Mutating a minibinder against a FliG domain protein

The target is a FliG C-terminal domain-containing protein from Thiomicrospira, and the sequence shown may be just one domain of it. The binding site spans strands near its N-terminus, the helices that follow them and a stretch near its C-terminus.

Target sequence: MEIKAKRQQSGQYVIEVGPTIFNLPENVVEALSKVIRERFKVVTEQDKERMQKRLTAYRALAGKLTQIENALMQDLLTQISSEQMVTLARIAQGDEVYKKIVANLSRQNARQFEEDFKRLDKISIHQASTQMEKMVPILKKVIQARKQIQAEG

The binder has 71 residues, with four strands followed by two helices, and every mutation below is made in it.

Starting design: MIYKKEQGIYTYEIFFEGSDLVIIIENRETGEILIVRLDFMEAAALLYEVMKARGTLNQADPDEEKYFFLN

Structure prediction before any mutation:
Amino acid sequence: MEIKAKRQQSGQYVIEVGPTIFNLPENVVEALSKVIRERFKVVTEQDKERMQKRLTAYRALAGKLTQIENALMQDLLTQISSEQMVTLARIAQGDEVYKKIVANLSRQNARQFEEDFKRLDKISIHQASTQMEKMVPILKKVIQARKQIQAEG
Amino acid sequence: MIYKKEQGIYTYEIFFEGSDLVIIIENRETGEILIVRLDFMEAAALLYEVMKARGTLNQADPDEEKYFFLN
Repeated sequence: MEIKAKRQQSGQYVIEVGPTIFNLPENVVEALSKVIRERFKVVTEQDKERMQKRLTAYRALAGKLTQIENALMQDLLTQISSEQMVTLARIAQGDEVYKKIVANLSRQNARQFEEDFKRLDKISIHQASTQMEKMVPILKKVIQARKQIQAEG
Repeated sequence: MIYKKEQGIYTYEIFFEGSDLVIIIENRETGEILIVRLDFMEAAALLYEVMKARGTLNQADPDEEKYFFLN
């Protein structure tokens, strides 16, 4: 879901939350910021659990890529961007997805990916989530193709 | 705490309901009501975008930054 804010010259802010676009005056945006910041001072275990549930699902999906055949991995890597490759490597636990990606790129493309990974050492949780949502159809298709191959073999 | 303010023809309400941020905008002239709900992670994203748009990201507390970035 897209979440954006832009300050206009009038001092109004245009806020986008998914399909919804609305305006807030500056004093209301200041209050919005204060309400959120005060809430973050008292983060509960439930808050942490709800945030982690979404990330856990994405991590599980990315982690399945360590178990697919190299041919399927190479096919996947032709369909996604460098930013998406870095997202998969960063959201997965450990370095197994990173190594799988490097092993399935040409030498030149692997060097580029390693440079991009180092350069993008801070990825926003929102940007990572957005990229993972875009990749879900492609990732599921590759994982389903693995199941078909195993059933025939 | 609930923030509520009438400004011009609009009434703005902003509060957390548990982990969810709720924003309510009423046009008191037409009676039209907009309700926007964001979960905790989406609220963190909104704060980040607002601070970026205001040029105040350098004022972010380290404890707040852990909700902005992966890792």

All structures and outcomes here are model predictions, with no experiment behind them.

1. What does p.Arg54Met do in the binder's first helix? Computed binding stays about the same. Arginine lies against target Tyr13 and forms a salt bridge with Glu30. Methionine has no charge to offer, but touches both residues and adds target Val29, so nonpolar contact may make up for the ion pair.

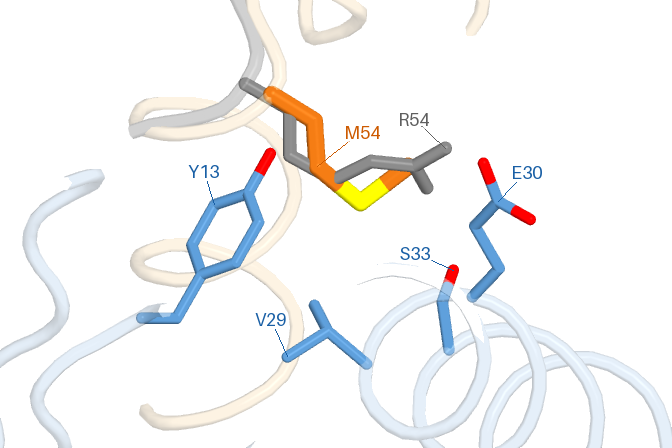
Binder p.Arg54Met beside target Tyr13, Val29 and Glu30, with the old side chain gray, the new one orange and target residues blue, as in all close-ups. The close-ups each come from a single predicted structure, whose polar contacts are dashed; the text counts only contacts that most of the models share.

2. How does p.Tyr12Phe + p.Leu70Trp fare? Predicted binding holds level. On the second strand, phenylalanine keeps tyrosine's contacts with target Leu24, Pro25 and Val28, suggesting that the hydroxyl is dispensable. Near the binder's C-terminus, the bulky tryptophan trades target Arg90 and Ala128 for Arg59, while staying against Leu55 and Ile91.

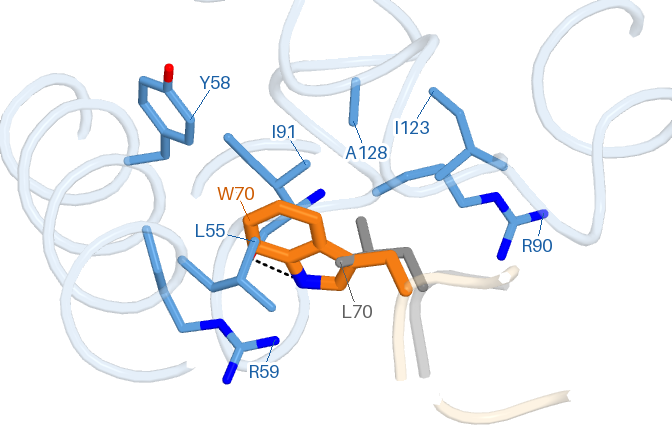
Binder p.Leu70Trp among target Leu55, Arg59, Arg90 and Ile91.

3. What comes of p.Ile14Met + p.Ala45Ile? The mutant is predicted to bind about as tightly as the start. Methionine on the second strand keeps target Leu32 and swaps Val35 for Val28 and Ala31, while binder Leu21 and Ile23 lose touch with Leu32. In the first helix, isoleucine meets target Ile3 and His126, just as alanine does.

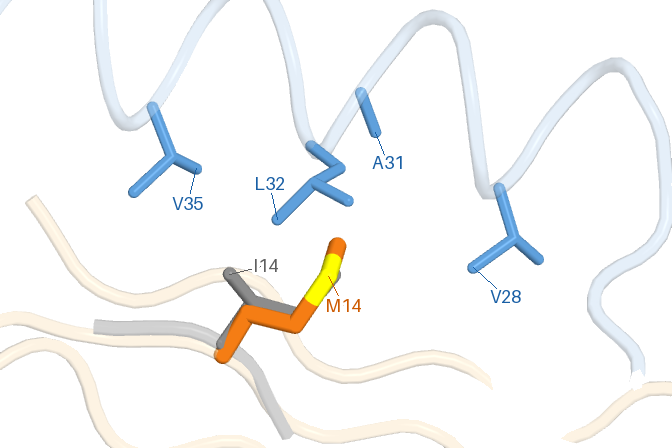
Binder p.Ile14Met with target Val28, Ala31, Leu32 and Val35.

4. Does p.Asp39Tyr + p.Glu42Asp alter binding? The computed effect is negligible. Tyrosine, in the loop before the first helix, gives up aspartate's salt bridge to target Arg54 and rests against Arg50. The new binder Asp42 takes over that bridge and still touches target Met1 and Ile3, so one change may offset the other.

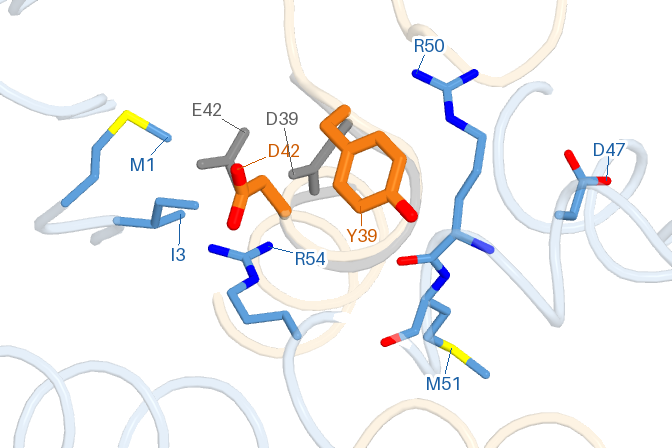
Binder p.Asp39Tyr + p.Glu42Asp near target Met1, Ile3, Arg50 and Arg54.

5. What happens with p.Phe69Gln in the C-terminal loop? Computed binding hardly moves. Phenylalanine lies against target Lys122 and Ser124, whereas the polar glutamine only grazes Ile123 and Ser124. Binder Ala44 and Tyr48 gain contact with target His126 as binder Ala45 loses it, a rearrangement that may cushion the loss of the ring.

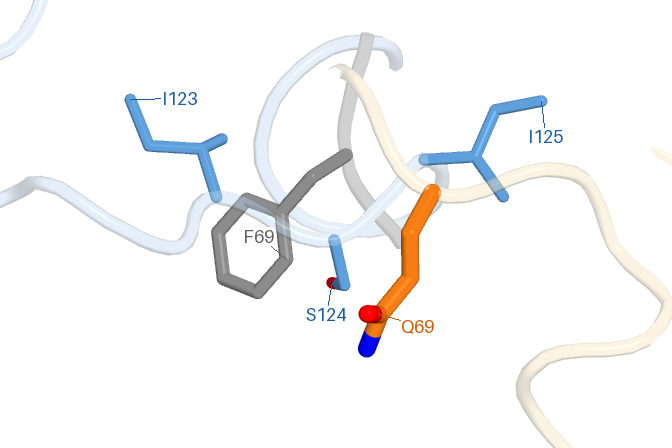
Binder p.Phe69Gln beside target Ile123, Ser124 and Ile125, with the old binder laid onto the new pose.

6. Where does p.Arg54Tyr + p.Ala60Trp leave the design? Its predicted binding is much as before. Tyrosine stays against target Tyr13 and replaces the Glu30 salt bridge with a hydrogen bond to Glu26. Tryptophan, in the loop between the binder's helices, merely brushes target Arg37 and Phe40, leaving its large surface mostly unused.

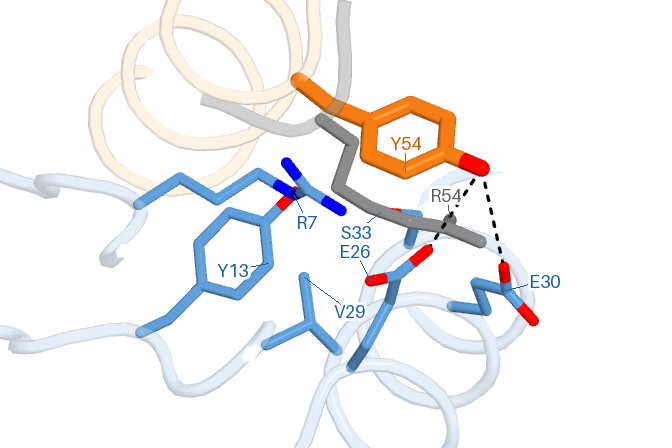
Binder p.Arg54Tyr with target Tyr13, Glu26 and Glu30.

7. Does p.Glu42Gln, which removes a charge early in the first helix, matter? It makes no clear difference to computed binding. Glutamine has nearly the shape of glutamate and touches the same target residues, Met1 and Ile3. That contact probably relies on the side chain's carbon atoms more than its charge.

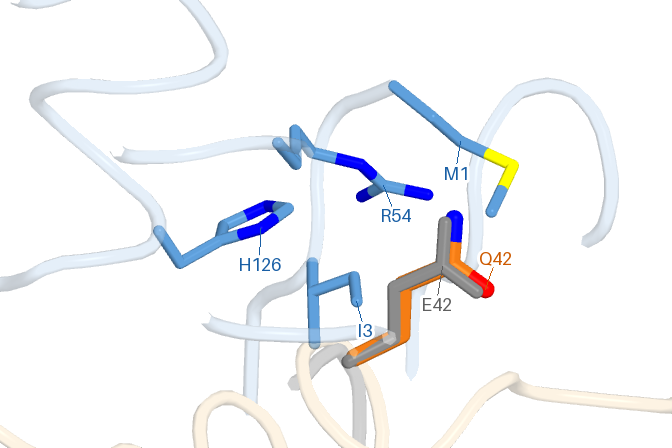
Binder p.Glu42Gln next to target Met1 and Ile3.

8. What is the effect of p.Tyr3Phe + p.Glu64Arg? Binding is predicted to stay about level. Phenylalanine on the first strand keeps target Ala31 and adds Val28. In the second helix, arginine forfeits glutamate's salt bridge to target Arg37 and sits near the like-charged Lys41. That looks costly, but new contacts from binder Tyr48 to target Lys122 and Ile123 may compensate.

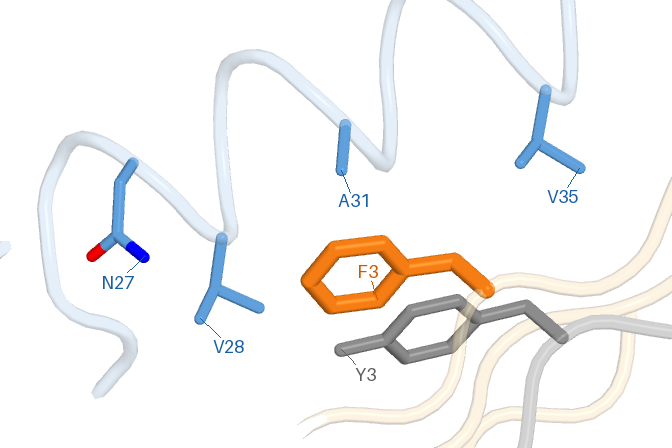
Binder p.Tyr3Phe with target Val28 and Ala31.

9. How about p.Gln7Thr + p.Gln59Asp? Computed binding is essentially unchanged. On the first strand, glutamine touches target Pro25 and hydrogen-bonds to Asn27, both of which the shorter threonine scarcely reaches. Binder position 59, between the helices, keeps its backbone hydrogen bond to target Arg37, a bond that needs no particular side chain.

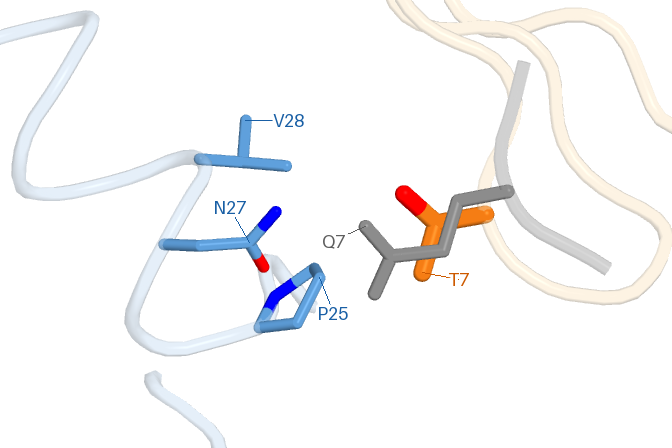
Binder p.Gln7Thr near target Pro25 and Asn27.

10. What does p.Tyr3Met bring to the first strand? It leaves predicted binding about where it was. Like phenylalanine earlier, methionine retains target Ala31 and picks up Val28, while binder Gln7 loses its hydrogen bond to target Asn27. This small nonpolar patch seems to accept a flexible chain as readily as a ring.

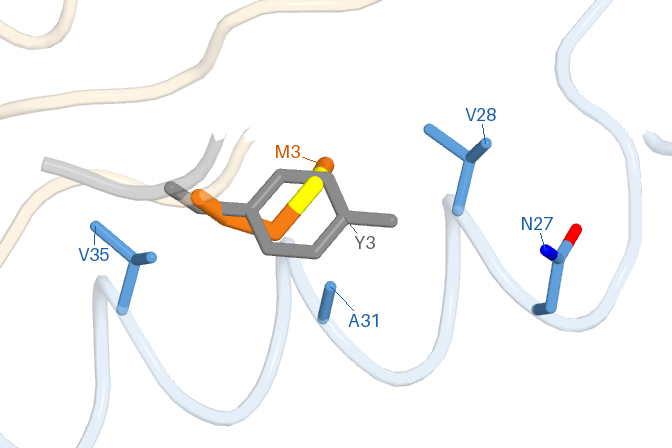
Binder p.Tyr3Met against target Val28 and Ala31.

11. And p.Ile25Arg, on the third strand? The mutant is predicted to bind about as well as the start. Isoleucine's nonpolar contacts with target Phe22 and Leu24 give way to a hydrogen bond from arginine to the backbone of target Asn23. Binder Leu34 also loses target Thr20, so the new bond may be balancing lost packing.

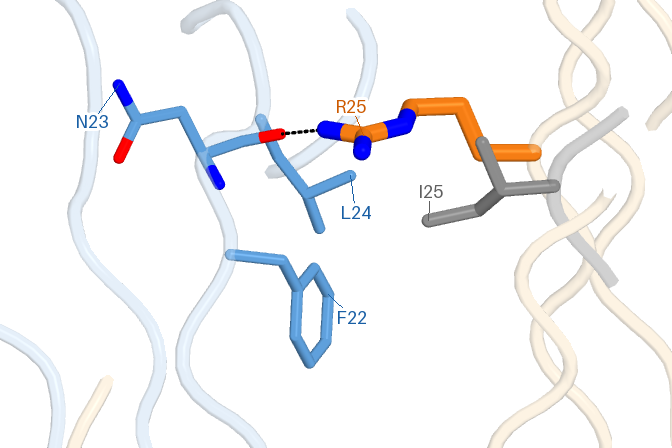
Binder p.Ile25Arg alongside target Phe22, Asn23 and Leu24.

12. What follows from p.Leu47Tyr, midway along the first helix? Computed binding shows no real shift. Tyrosine keeps leucine's contacts with target Ser33, Ile36, Arg37 and Phe40, and adds a hydrogen bond to Arg37. Binder Glu64 meanwhile loses its salt bridge to that arginine, which may simply have exchanged partners.

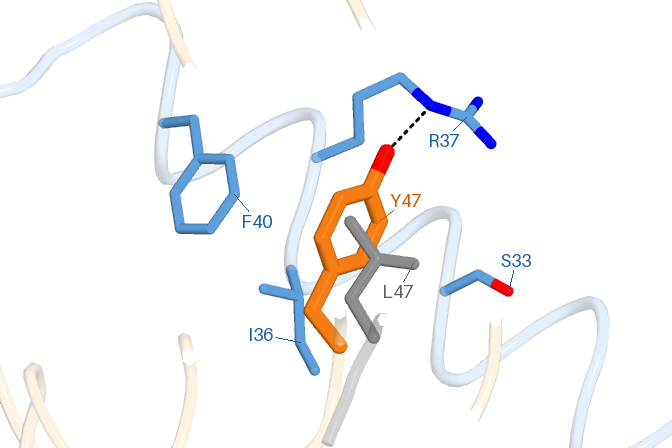
Binder p.Leu47Tyr among target Ser33, Ile36, Arg37 and Phe40.

13. Does p.Ala45Asn + p.Leu70Ile make a difference? Predicted binding remains similar. Asparagine leaves target Ile3 but hydrogen-bonds to the backbone of His126. Isoleucine gives up target Leu55 for side-chain contact with Ile123 and Ile125. Leucine, tryptophan and isoleucine at binder position 70 all keep the backbone hydrogen bond to target Ile123, which may explain the tolerance there.

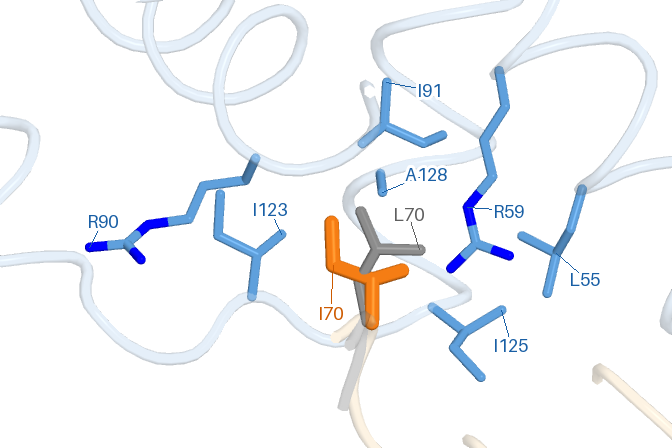
Binder p.Leu70Ile among target Leu55, Arg90, Ile91, Ile123 and Ile125.

14. What does p.Phe68Leu + p.Phe69Tyr do at the end of the second helix? This mutant is predicted to bind more tightly, and becomes the best design so far, with both mutations carried forward. Leucine keeps the backbone hydrogen bond to target Ile125 and, unlike phenylalanine, nestles against target Phe40, which binder Glu64 now touches too. Tyrosine retains target Lys122 and Ser124. A closer fit around target Phe40 is a plausible cause, but neither mutation is tested alone.

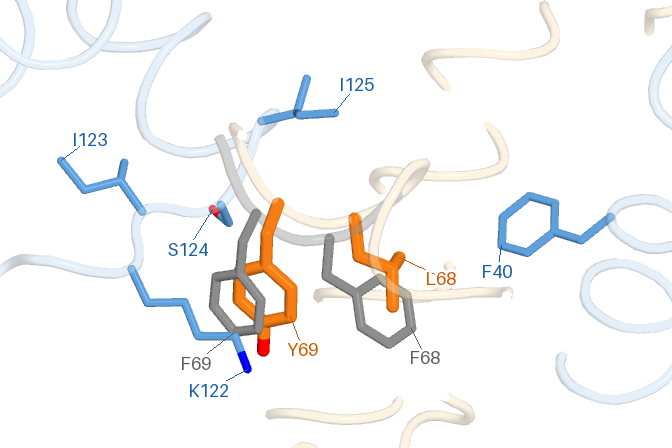
Binder p.Phe68Leu + p.Phe69Tyr with target Phe40, Lys122, Ser124 and Ile125.

15. On that background, how does p.Met41Trp fare in the first helix? Computed binding matches the best design so far, which stays as it is. Methionine here touches target Met51 and Arg54. Tryptophan keeps Met51, leaves Arg54 and hydrogen-bonds to the backbone of target Asp47, but binder Phe40 loses Met51, perhaps cancelling any gain.

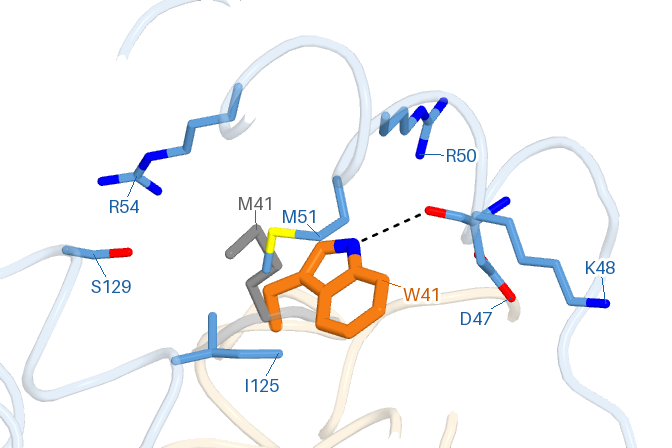
Binder p.Met41Trp near target Asp47, Met51 and Arg54.

16. What results from p.Phe40Leu + p.Glu49Gln, both in the first helix? The pair is predicted to weaken binding and is not kept. Binder Phe40 spreads across target Arg39, Phe40, Val43, Asp47 and Met51, and the smaller leucine misses Val43. Binder Leu47 and Glu64 also lose target Phe40. Glutamine keeps its hydrogen bond to the backbone of target Ala5 but drops His126. Looser packing around target Phe40 could explain the decline, though either mutation may contribute.

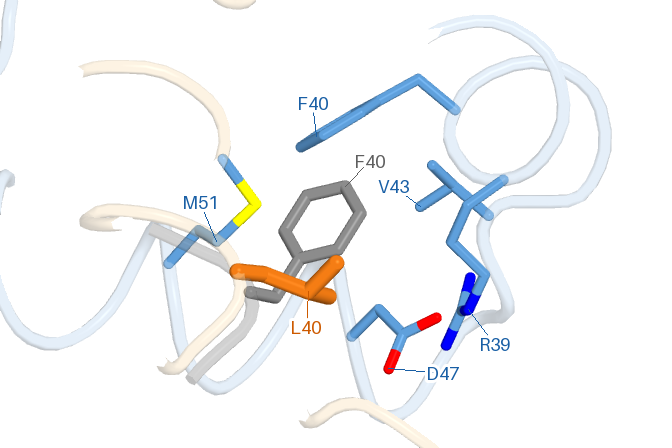
Binder p.Phe40Leu with target Arg39, Phe40, Val43, Asp47 and Met51.

17. What about p.Ala45Gly, in the same helix? Computed binding goes up, and this mutant is carried forward as the best design so far. Alanine's methyl group touches target Ile3 and His126; glycine hardly meets either, but binder Glu42 now reaches His126. Glycine usually destabilizes helices, yet here it may let the target settle closer. Isoleucine and asparagine, tried in pairs on the starting design, show no penalty for size, so simple crowding is an incomplete explanation.

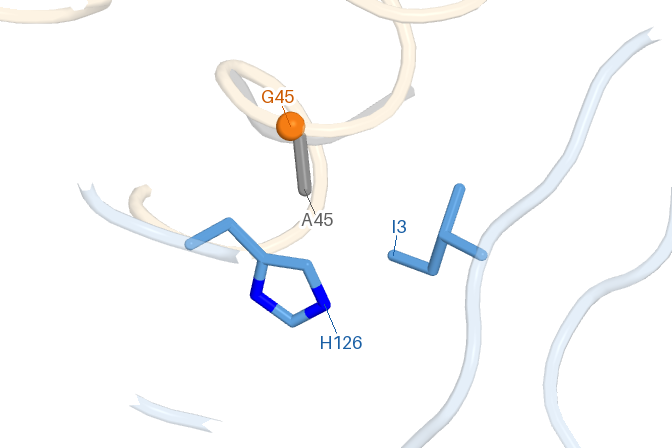
Binder p.Ala45Gly beside target Ile3 and His126.

18. How does p.Lys5Thr + p.Gln59Glu compare with the best design so far? It is predicted to bind about equally, and neither mutation is kept. On the first strand, lysine only skims target Asn27, and threonine only skims Val28. Binder Gln59 has no steady partner in this background, and glutamate just grazes target Arg37. Both positions seem too peripheral to count for much.

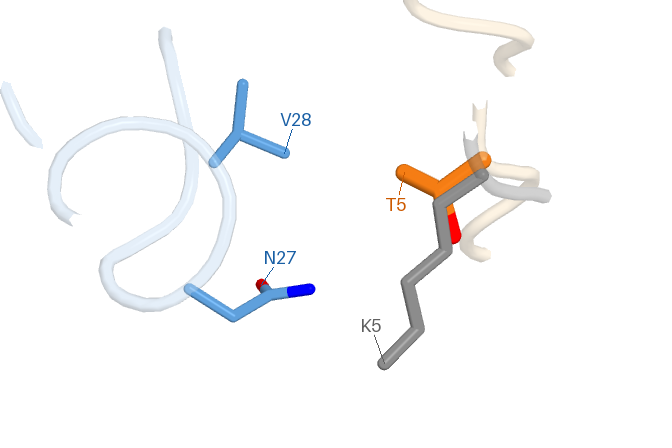
Binder p.Lys5Thr near target Asn27 and Val28.

The best design overall is mutant 17, which carries p.Ala45Gly + p.Phe68Leu + p.Phe69Tyr. It is predicted to bind far more tightly than the start, and its interface is modelled with confidence.

Final design: MIYKKEQGIYTYEIFFEGSDLVIIIENRETGEILIVRLDFMEAAGLLYEVMKARGTLNQADPDEEKYLYLN

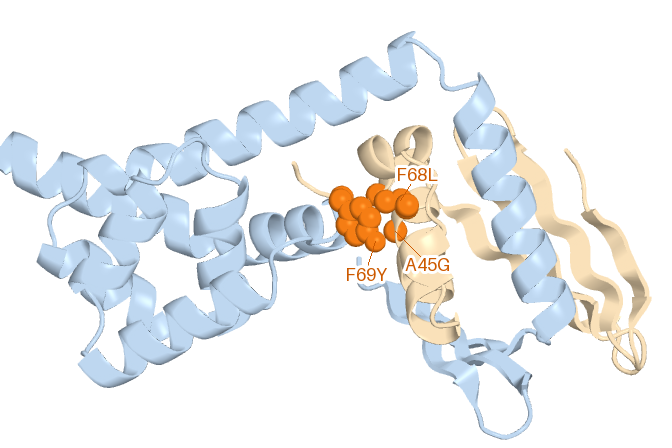
The whole final complex, with the target pale blue, the binder pale orange and the side chains that differ from the start as orange spheres.

So what does this target want from a binder? The predictions favor a broad nonpolar face. Binder Tyr12, Ile14, Phe16, Leu21 and Ile23 cover the target from Leu24 to Arg39, while binder Leu34, Val36 and Leu38 meet target Val17, Thr20 and Phe22. Of these binder positions only 12 and 14 are varied, and both accept another hydrophobic residue.

Around target Phe40, the predictions favor close hydrophobic packing, with phenylalanine at binder position 40, leucine or tyrosine at 47, and Leu68 together with Tyr69. They also favor glycine at binder position 45, facing target Ile3 and His126. The binder's tail holds backbone hydrogen bonds from position 68 to target Ile125 and from position 70 to Ile123, with a hydrophobic side chain at 70 against target Ile91.

The change to avoid, on these predictions, is leucine at binder position 40 combined with glutamine at 49. Extra bulk at binder positions 41, 60 and 70 brings no computed gain, and the salt bridges from binder positions 39, 54 and 64 each appear replaceable.